# Side-chain replacements in a nanobody against a Cornellvirus DUF3850 protein

Target, a DUF3850 domain-containing protein from an unclassified Cornellvirus: MQMTRELKIYPEYFYGVVTGVKKAELRRTDDRTFNTGDLLVLHECTDGKYTGQQIAARITDVSDVTQFVGKPMALLSFELCD

Starting nanobody (VHH): EVQLVESGGGLVQPGGSLRLSCAASGRTSSIVIMGWFRQAPGKGRELVASIRSDDGTTYYPDSVEGRFTISRDNAKRMVYLQMNSLRAEDTAVYYCAAIATLYSGISRRYWGQGTQVTVSS

Co-folded model of the target and the binder:
Amino acid sequence: MQMTRELKIYPEYFYGVVTGVKKAELRRTDDRTFNTGDLLVLHECTDGKYTGQQIAARITDVSDVTQFVGKPMALLSFELCD
Amino acid sequence: EVQLVESGGGLVQPGGSLRLSCAASGRTSSIVIMGWFRQAPGKGRELVASIRSDDGTTYYPDSVEGRFTISRDNAKRMVYLQMNSLRAEDTAVYYCAAIATLYSGISRRYWGQGTQVTVSS
């Protein structure tokens, strides 16, 4: 089952995603689950305001990193949608 | 493809300080989190400190909060653990660890060989 997840992202990281330099993102999982195949829609946001820019990416891997941070968190690897 | 080498362990008296170093080599640009774990005799490994590569956010368990500080020097590919106000219960083997992404998109965990820290009178 594929889900769409809407996430906010700061401008400097948004730029990295758009250019293909940033291919993974750390996200808390205490209130939601991420699965391989889910669609991420990343909305560029700064100072509590959306800039109007967004980009879609497909999750290719989910790694539980809770051991490294002491709270529910996953490393989401993704590739841009064409 | 990531190698981690710790140094700086030793014997110290209670209340003393030590600074551990971890040199990272290989495909270090793929590292997303680095951290320090410790393992006392008869116990499992436990997180001591970690730092995200992206924004530098740090994480500490309550047992070391305020006493230990993780930091990094990206130019030298080094991560440090400053340990102050050391106590006998801090005695353990300390391991540098990292999570990195492979080209396939799968993440992998890497561990150093460990460095002994002994806090004793």
């Amino acid at each position: 089952m594929q889900m769409t997840r809407e996430l906010k992202i700061y401008p400097e990281y948004f730029y990295g995603v758009v250019t293909g330099v940033k291919k993974a993102e750390l996200r808390r999982t205490d209130d939601r689950t991420f699965n391989t195949g889910d669609l991420l829609v990343l909305h560029e946001c700064t100072d509590g305001k959306y800039t109007g820019q967004q980009i879609a990416a497909r999750i290719t891997d989910v790694s539980d990193v809770t051991q490294f941070v002491g709270k529910p968190m996953a490393l989401l690897s993704f590739e841009l949608c064409d | 493809e990531v190698q981690l080498v710790e140094s700086g362990g030793g014997l110290v008296q209670p209340g003393g300080s030590l600074r551990l170093s971890c040199a990272a080599s290989g495909r270090t640009s793929s590292i997303v989190i680095m951290g320090w774990f410790r393992q006392a005799p008869g116990k499992g490994r436990e997180l001591v400190a970690s730092i995200r590569s992206d924004d530098g956010t740090t994480y500490y368990p309550d047992s070391v909060e305020g006493r230990f500080t993780i930091s990094r020097d990206n130019a030298k590919r080094m991560v440090y653990l400053q340990m102050n106000s050391l106590r006998a219960e801090d005695t353990a083997v300390y391991y540098c660890a990292a999570i990195a992404t492979l080209y396939s998109g799968i993440s992998r965990r890497y561990w150093g060989q460990g460095t002994q820290v002994t806090v004793s009178s």

The site centered on the target's helical Phe68 and Val69 and neighboring hydrophobic Leu26, Val65 and Leu75 (each chain is numbered sequentially). Binder Ile33, Phe37, Leu47, Ala97, Ile99 and Arg109 surrounded target Phe68, whose backbone formed a hydrogen bond with binder Ser50. All structures were predicted, and binding outcomes were computed from them rather than measured.

## Asp55 to Met, Ala97 to Phe, Gly105 to Tyr, Ser107 to Asn

With these binder replacements, predicted affinity fell far below that of the starting design. No reliable complex was modelled. In CDR3, Ala97 had rested against target Phe68, where a new ring may not have fitted, while Gly105 and Ser107 had hydrogen-bonded to target Ser77 and Ser63, respectively.

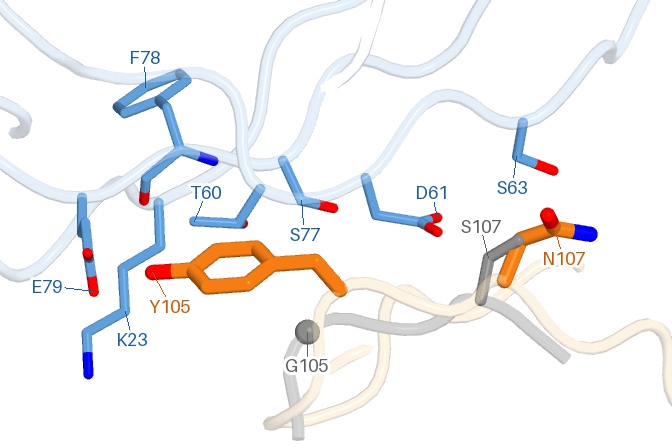
Ser107 to Asn and Gly105 to Tyr are overlaid on the earlier pose near target Ser63 and Ser77 (old side chains gray, new orange, target blue). In every panel, a dashed line is a polar contact in that particular model; the text follows the consensus of the predictions, so the two can differ.

## Ile33 to Val, Gly35 to Asp, Tyr59 to Arg, Ala97 to Leu

This mutant was computed to be strongly unfavorable and could not be placed with confidence. Ile33 (CDR1) had contacted target Leu26, Val65 and Phe68, and Tyr59 (CDR2) target Val69, Lys71 and Met73. Reshaped packing and added charges probably suited this largely nonpolar surface poorly.

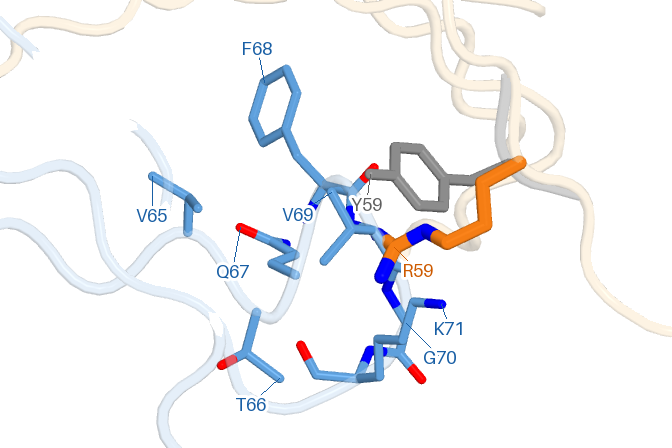
Tyr59 to Arg is overlaid on the earlier pose beside target Val69 and Lys71.

## Ala97 to Val, Ile99 to Leu

Predicted affinity decreased sharply, and the binding mode became uncertain. Both original CDR3 residues had touched target Phe68. Because the replacements stayed aliphatic, the result suggested that shape mattered here as well as hydrophobicity.

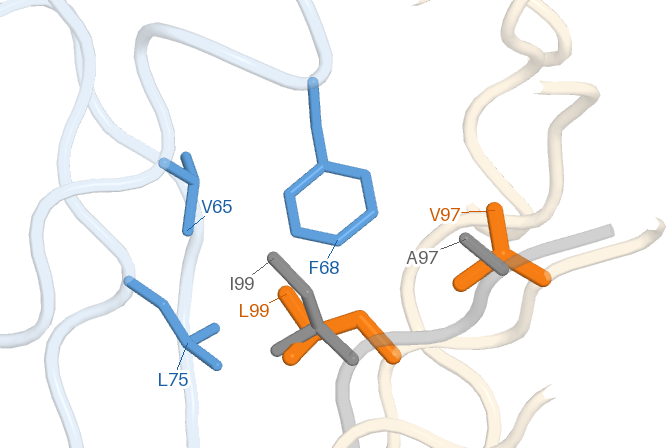
Ile99 to Leu and Ala97 to Val appear with target Val65, Phe68 and Leu75.

## Arg52 to Asn, Tyr59 to Met

The predicted effect of this CDR2 pair was strongly negative. With no dependable complex to inspect, one plausible cause was losing the long Arg52 chain against target Leu26 together with the broad Tyr59 ring.

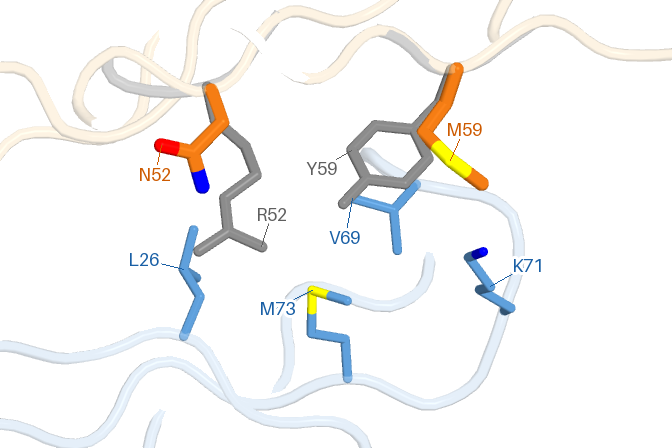
Tyr59 to Met and Arg52 to Asn are superimposed on the earlier pose near target Leu26 and Met73.

## Asp54 to Glu, Ala98 to Ser

Predicted affinity rose, and this mutant became the running best. In CDR2, the longer Glu54 kept the contact with target Tyr13 and formed a salt bridge with target Lys22, while binder Arg52 paired with target Glu25. These attractions apparently outweighed the like charges also brought together. Ser98 (CDR3), like alanine, only grazed target Phe68, although its contribution was not isolated.

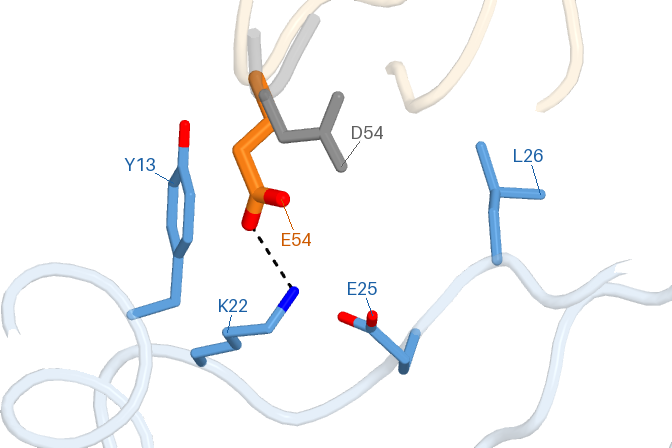
Asp54 to Glu appears with target Tyr13, Lys22 and Glu25.

## Arg52 to Lys, Glu54 to Ser, Ser98 to Ile, Ser107 to Leu

Relative to the new running best, predicted affinity was much lower. The nanobody adopted a different pose, losing the CDR2 salt bridges and the hydrogen bond to target Ser63. Binder Leu107 instead lay against target Phe14 and Val18, which evidently did not compensate.

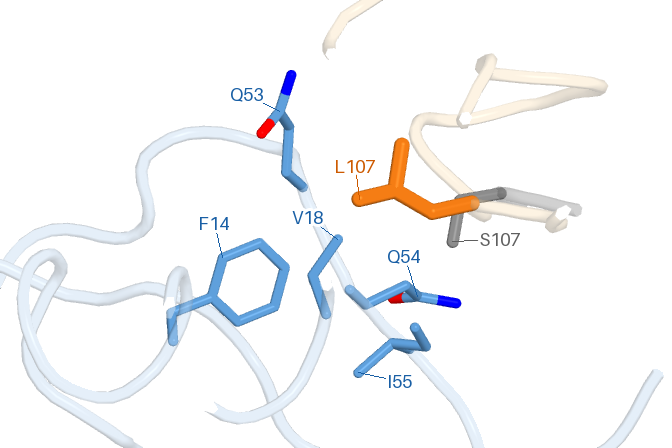
Ser107 to Leu appears near target Phe14, Val18 and Gln54, with the old binder overlaid on the new pose.

## Ile33 to Phe, Ser50 to Asp, Glu54 to Asp, Ile99 to Pro

Predicted affinity fell steeply, and no credible placement emerged. A carboxylate may have substituted poorly for the Ser50 hydroxyl (CDR2) at the target Phe68 backbone, and proline may have distorted CDR3.

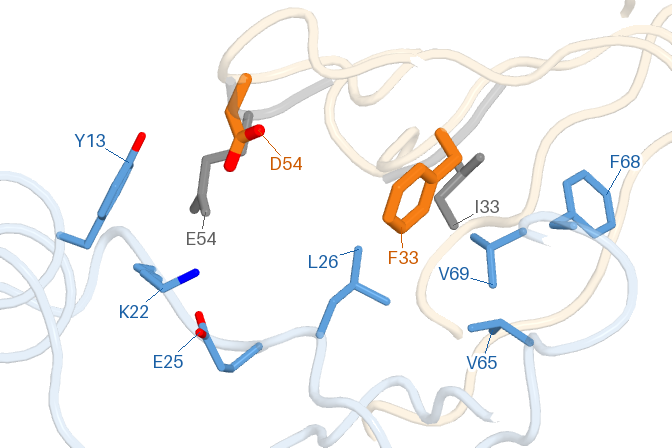
Ile33 to Phe and Glu54 to Asp are overlaid on the earlier pose near target Lys22 and Phe68.

## Ile33 to Phe, Ser50 to Tyr, Ala97 to Phe, Ile99 to Leu

The combination was computed to be highly unfavorable, leaving the complex unresolved. Every replaced residue had contacted target Phe68, so the added aromatic rings probably overfilled the space around it.

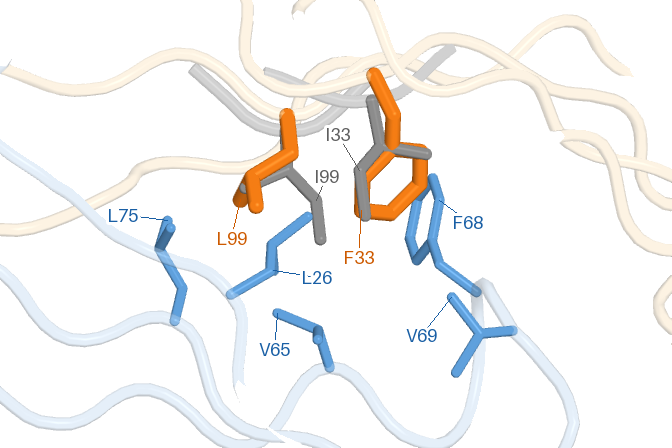
Ile33 to Phe and Ile99 to Leu are superimposed on the earlier pose beside target Val65 and Phe68.

## Arg52 to Lys, Tyr59 to Asp, Ala97 to Trp, Ile106 to His

A large decrease in predicted affinity followed, without a trustworthy pose. Tryptophan may have crowded target Phe68, while aspartate removed the ring that had covered target Val69 and Lys71.

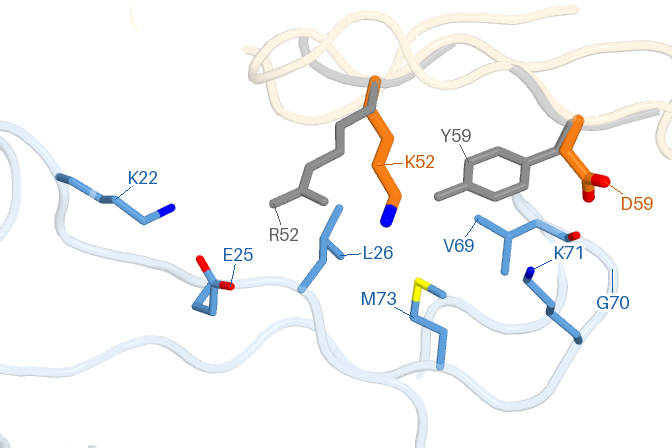
Arg52 to Lys and Tyr59 to Asp are overlaid on the earlier pose near target Glu25 and Lys71.

## Val32 to Ala, Met34 to Ser, Leu102 to Gly, Gly105 to Leu

The predicted effect was positive, and all four replacements were carried forward. Leu105 (CDR3) added packing against target Lys23, Thr60 and Glu79, presumably using their nonpolar portions, and its backbone bonded to target Thr60 instead of Ser77. Binder Thr101 took up the bond to target Ser77, although Arg52 lost its salt bridge. Ala32 (CDR1) retained target Leu75 but not Leu26; binder positions 34 and 102 remained without persistent contacts.

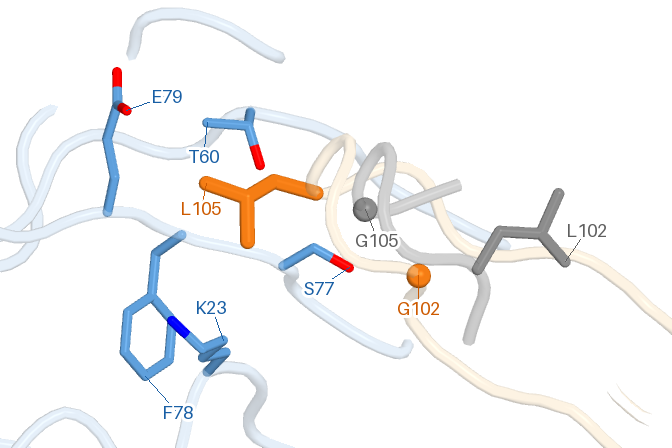
Gly105 to Leu and Leu102 to Gly appear with target Lys23, Thr60 and Glu79.

## Asp55 to Ser, Tyr103 to Ser, Ile106 to Val, Arg109 to Val

Predicted affinity increased, making this the running best. In CDR3, Val109 exchanged arginine's hydrogen bonds to target Asp64 and Gln67 for nonpolar contact with target Phe68, a plausible source of the gain. Binder Ile99 traded target Phe68 for Leu75, Val106 stayed against target Asp61, and neither new serine made a lasting contact.

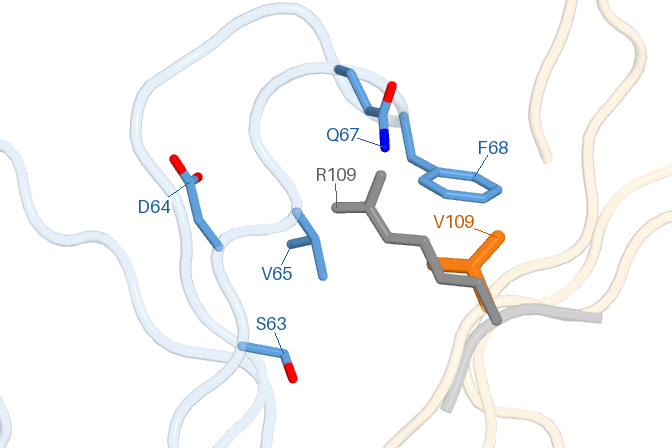
Arg109 to Val appears with target Asp64, Gln67 and Phe68.

## Ile33 to Met, Arg52 to Glu

This pair had much lower predicted affinity. Met33 reached target Val69 instead of Val65, and Glu52 kept target Leu26 but lost Met73. Poorer packing may have outweighed removing a positive charge near target Lys71, but the contacts did not fully explain so large a loss.

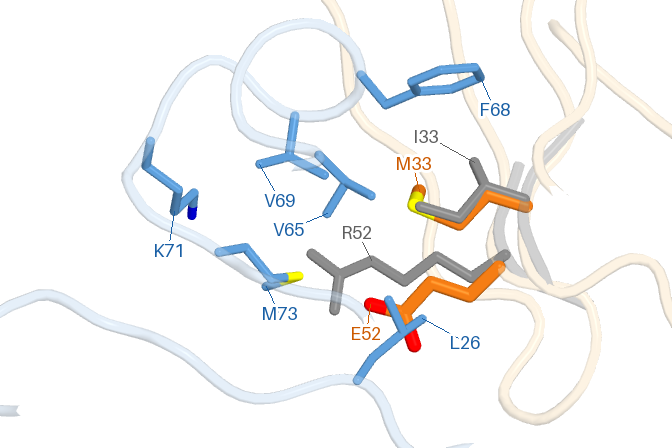
Ile33 to Met and Arg52 to Glu appear with target Leu26, Val65 and Met73.

## Ala32 to Val, Glu54 to Asp, Gly102 to Ser, Val106 to Thr

Predicted affinity fell markedly. The shorter Asp54 lacked the salt bridge to target Lys22, and binder Thr101 lost its hydrogen bond to target Ser77. Either loss could have contributed, whereas binder positions 32 and 106 kept their partners.

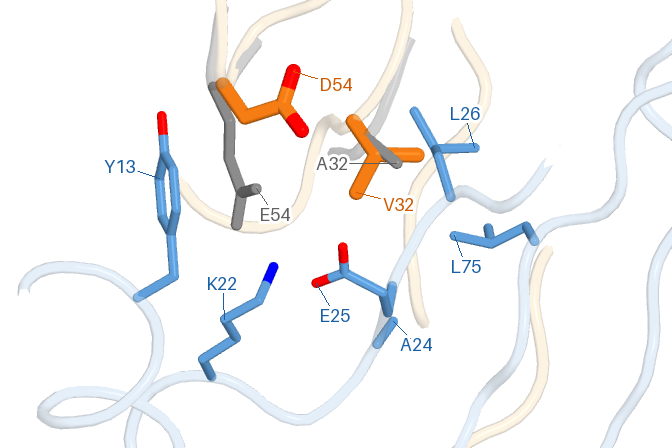
Glu54 to Asp and Ala32 to Val appear with target Tyr13, Lys22 and Leu75.

## Gly35 to Val, Glu54 to Trp, Ala97 to Ile, Ile99 to Phe

These enlargements were computed to be very unfavorable and yielded no reliable complex. Extra bulk probably clashed around target Val65 and Phe68, and tryptophan could not form a salt bridge with target Lys22.

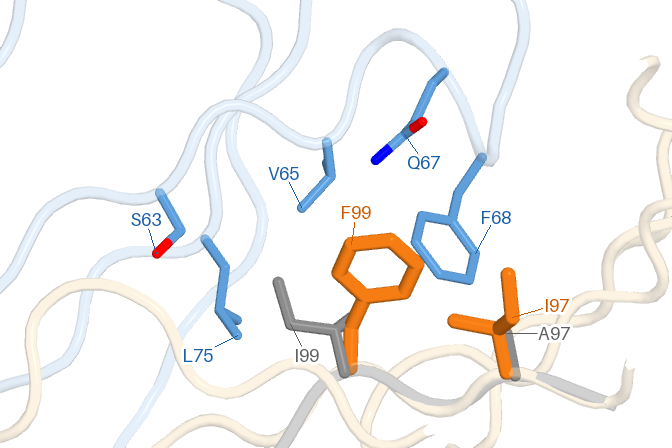
Ile99 to Phe and Ala97 to Ile are overlaid on the earlier pose near target Val65 and Phe68.

## Glu54 to Asp, Ile99 to Val, Thr101 to Val, Val109 to Ala

Predicted affinity decreased, though less severely. Asp54 again missed target Lys22, Val101 lacked a hydroxyl for target Ser77, and Ala109 no longer reached target Phe68. Val99 touched that ring, but apparently did not offset the losses.

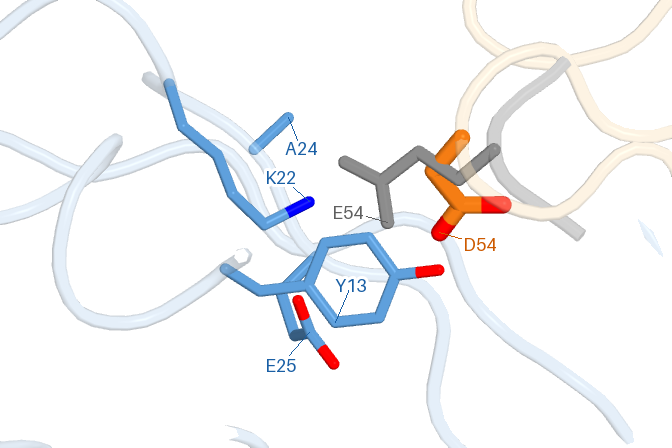
Glu54 to Asp appears with target Tyr13, Lys22 and Glu25.

## Ser50 to Phe, Arg52 to Ile, Glu54 to Leu, Ile99 to Trp

The predicted effect was heavily negative, and the nanobody's position was uncertain. The replacements removed CDR2 groups that had bonded to target Phe68 and Lys22, while tryptophan was probably too large beside target Val65 and Leu75.

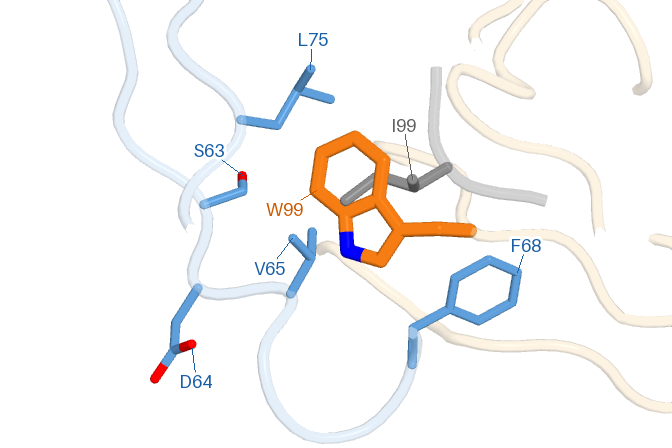
Ile99 to Trp is superimposed on the earlier pose beside target Val65, Phe68 and Leu75.

## Final design and target preferences

The overall best design had far higher predicted affinity than the start. It carried Val32 to Ala, Met34 to Ser, Asp54 to Glu, Asp55 to Ser, Ala98 to Ser, Leu102 to Gly, Tyr103 to Ser, Gly105 to Leu, Ile106 to Val and Arg109 to Val.

Final nanobody: EVQLVESGGGLVQPGGSLRLSCAASGRTSSIAISGWFRQAPGKGRELVASIRSESGTTYYPDSVEGRFTISRDNAKRMVYLQMNSLRAEDTAVYYCASIATGSSLVSRVYWGQGTQVTVSS

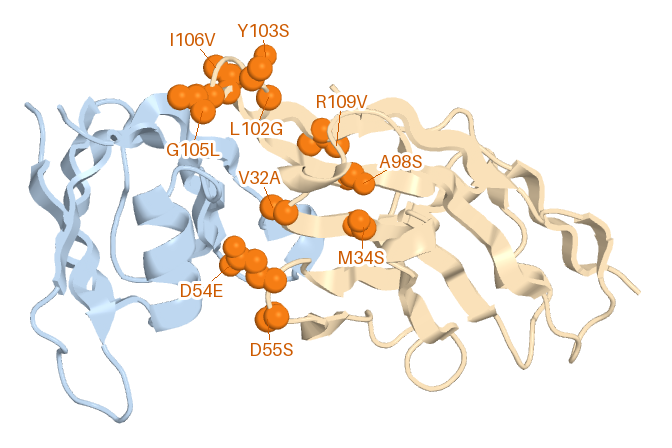
The final complex shows the target in pale blue, the binder in pale orange and replaced side chains as orange spheres.

The predictions favored a close hydrophobic fit around target Phe68, Val65 and Val69, supplied by binder Ile33, Tyr59, a small Ala97, Ile99, Val109 and framework Phe37 and Leu47. In CDR2, they favored a small hydroxyl at 50, a long arginine at 52 and glutamate at 54 to reach target Lys22. Along the target's strands, they favored a leucine at binder position 105 for packing and hydroxyl side chains at 101 and 107 for hydrogen bonds.

They disfavored mutants that enlarged binder positions 35, 50 or 97, reshaped Ile33 or Ile99, or shortened Glu54. Because replacements always came in groups, each single-position preference remained an inference.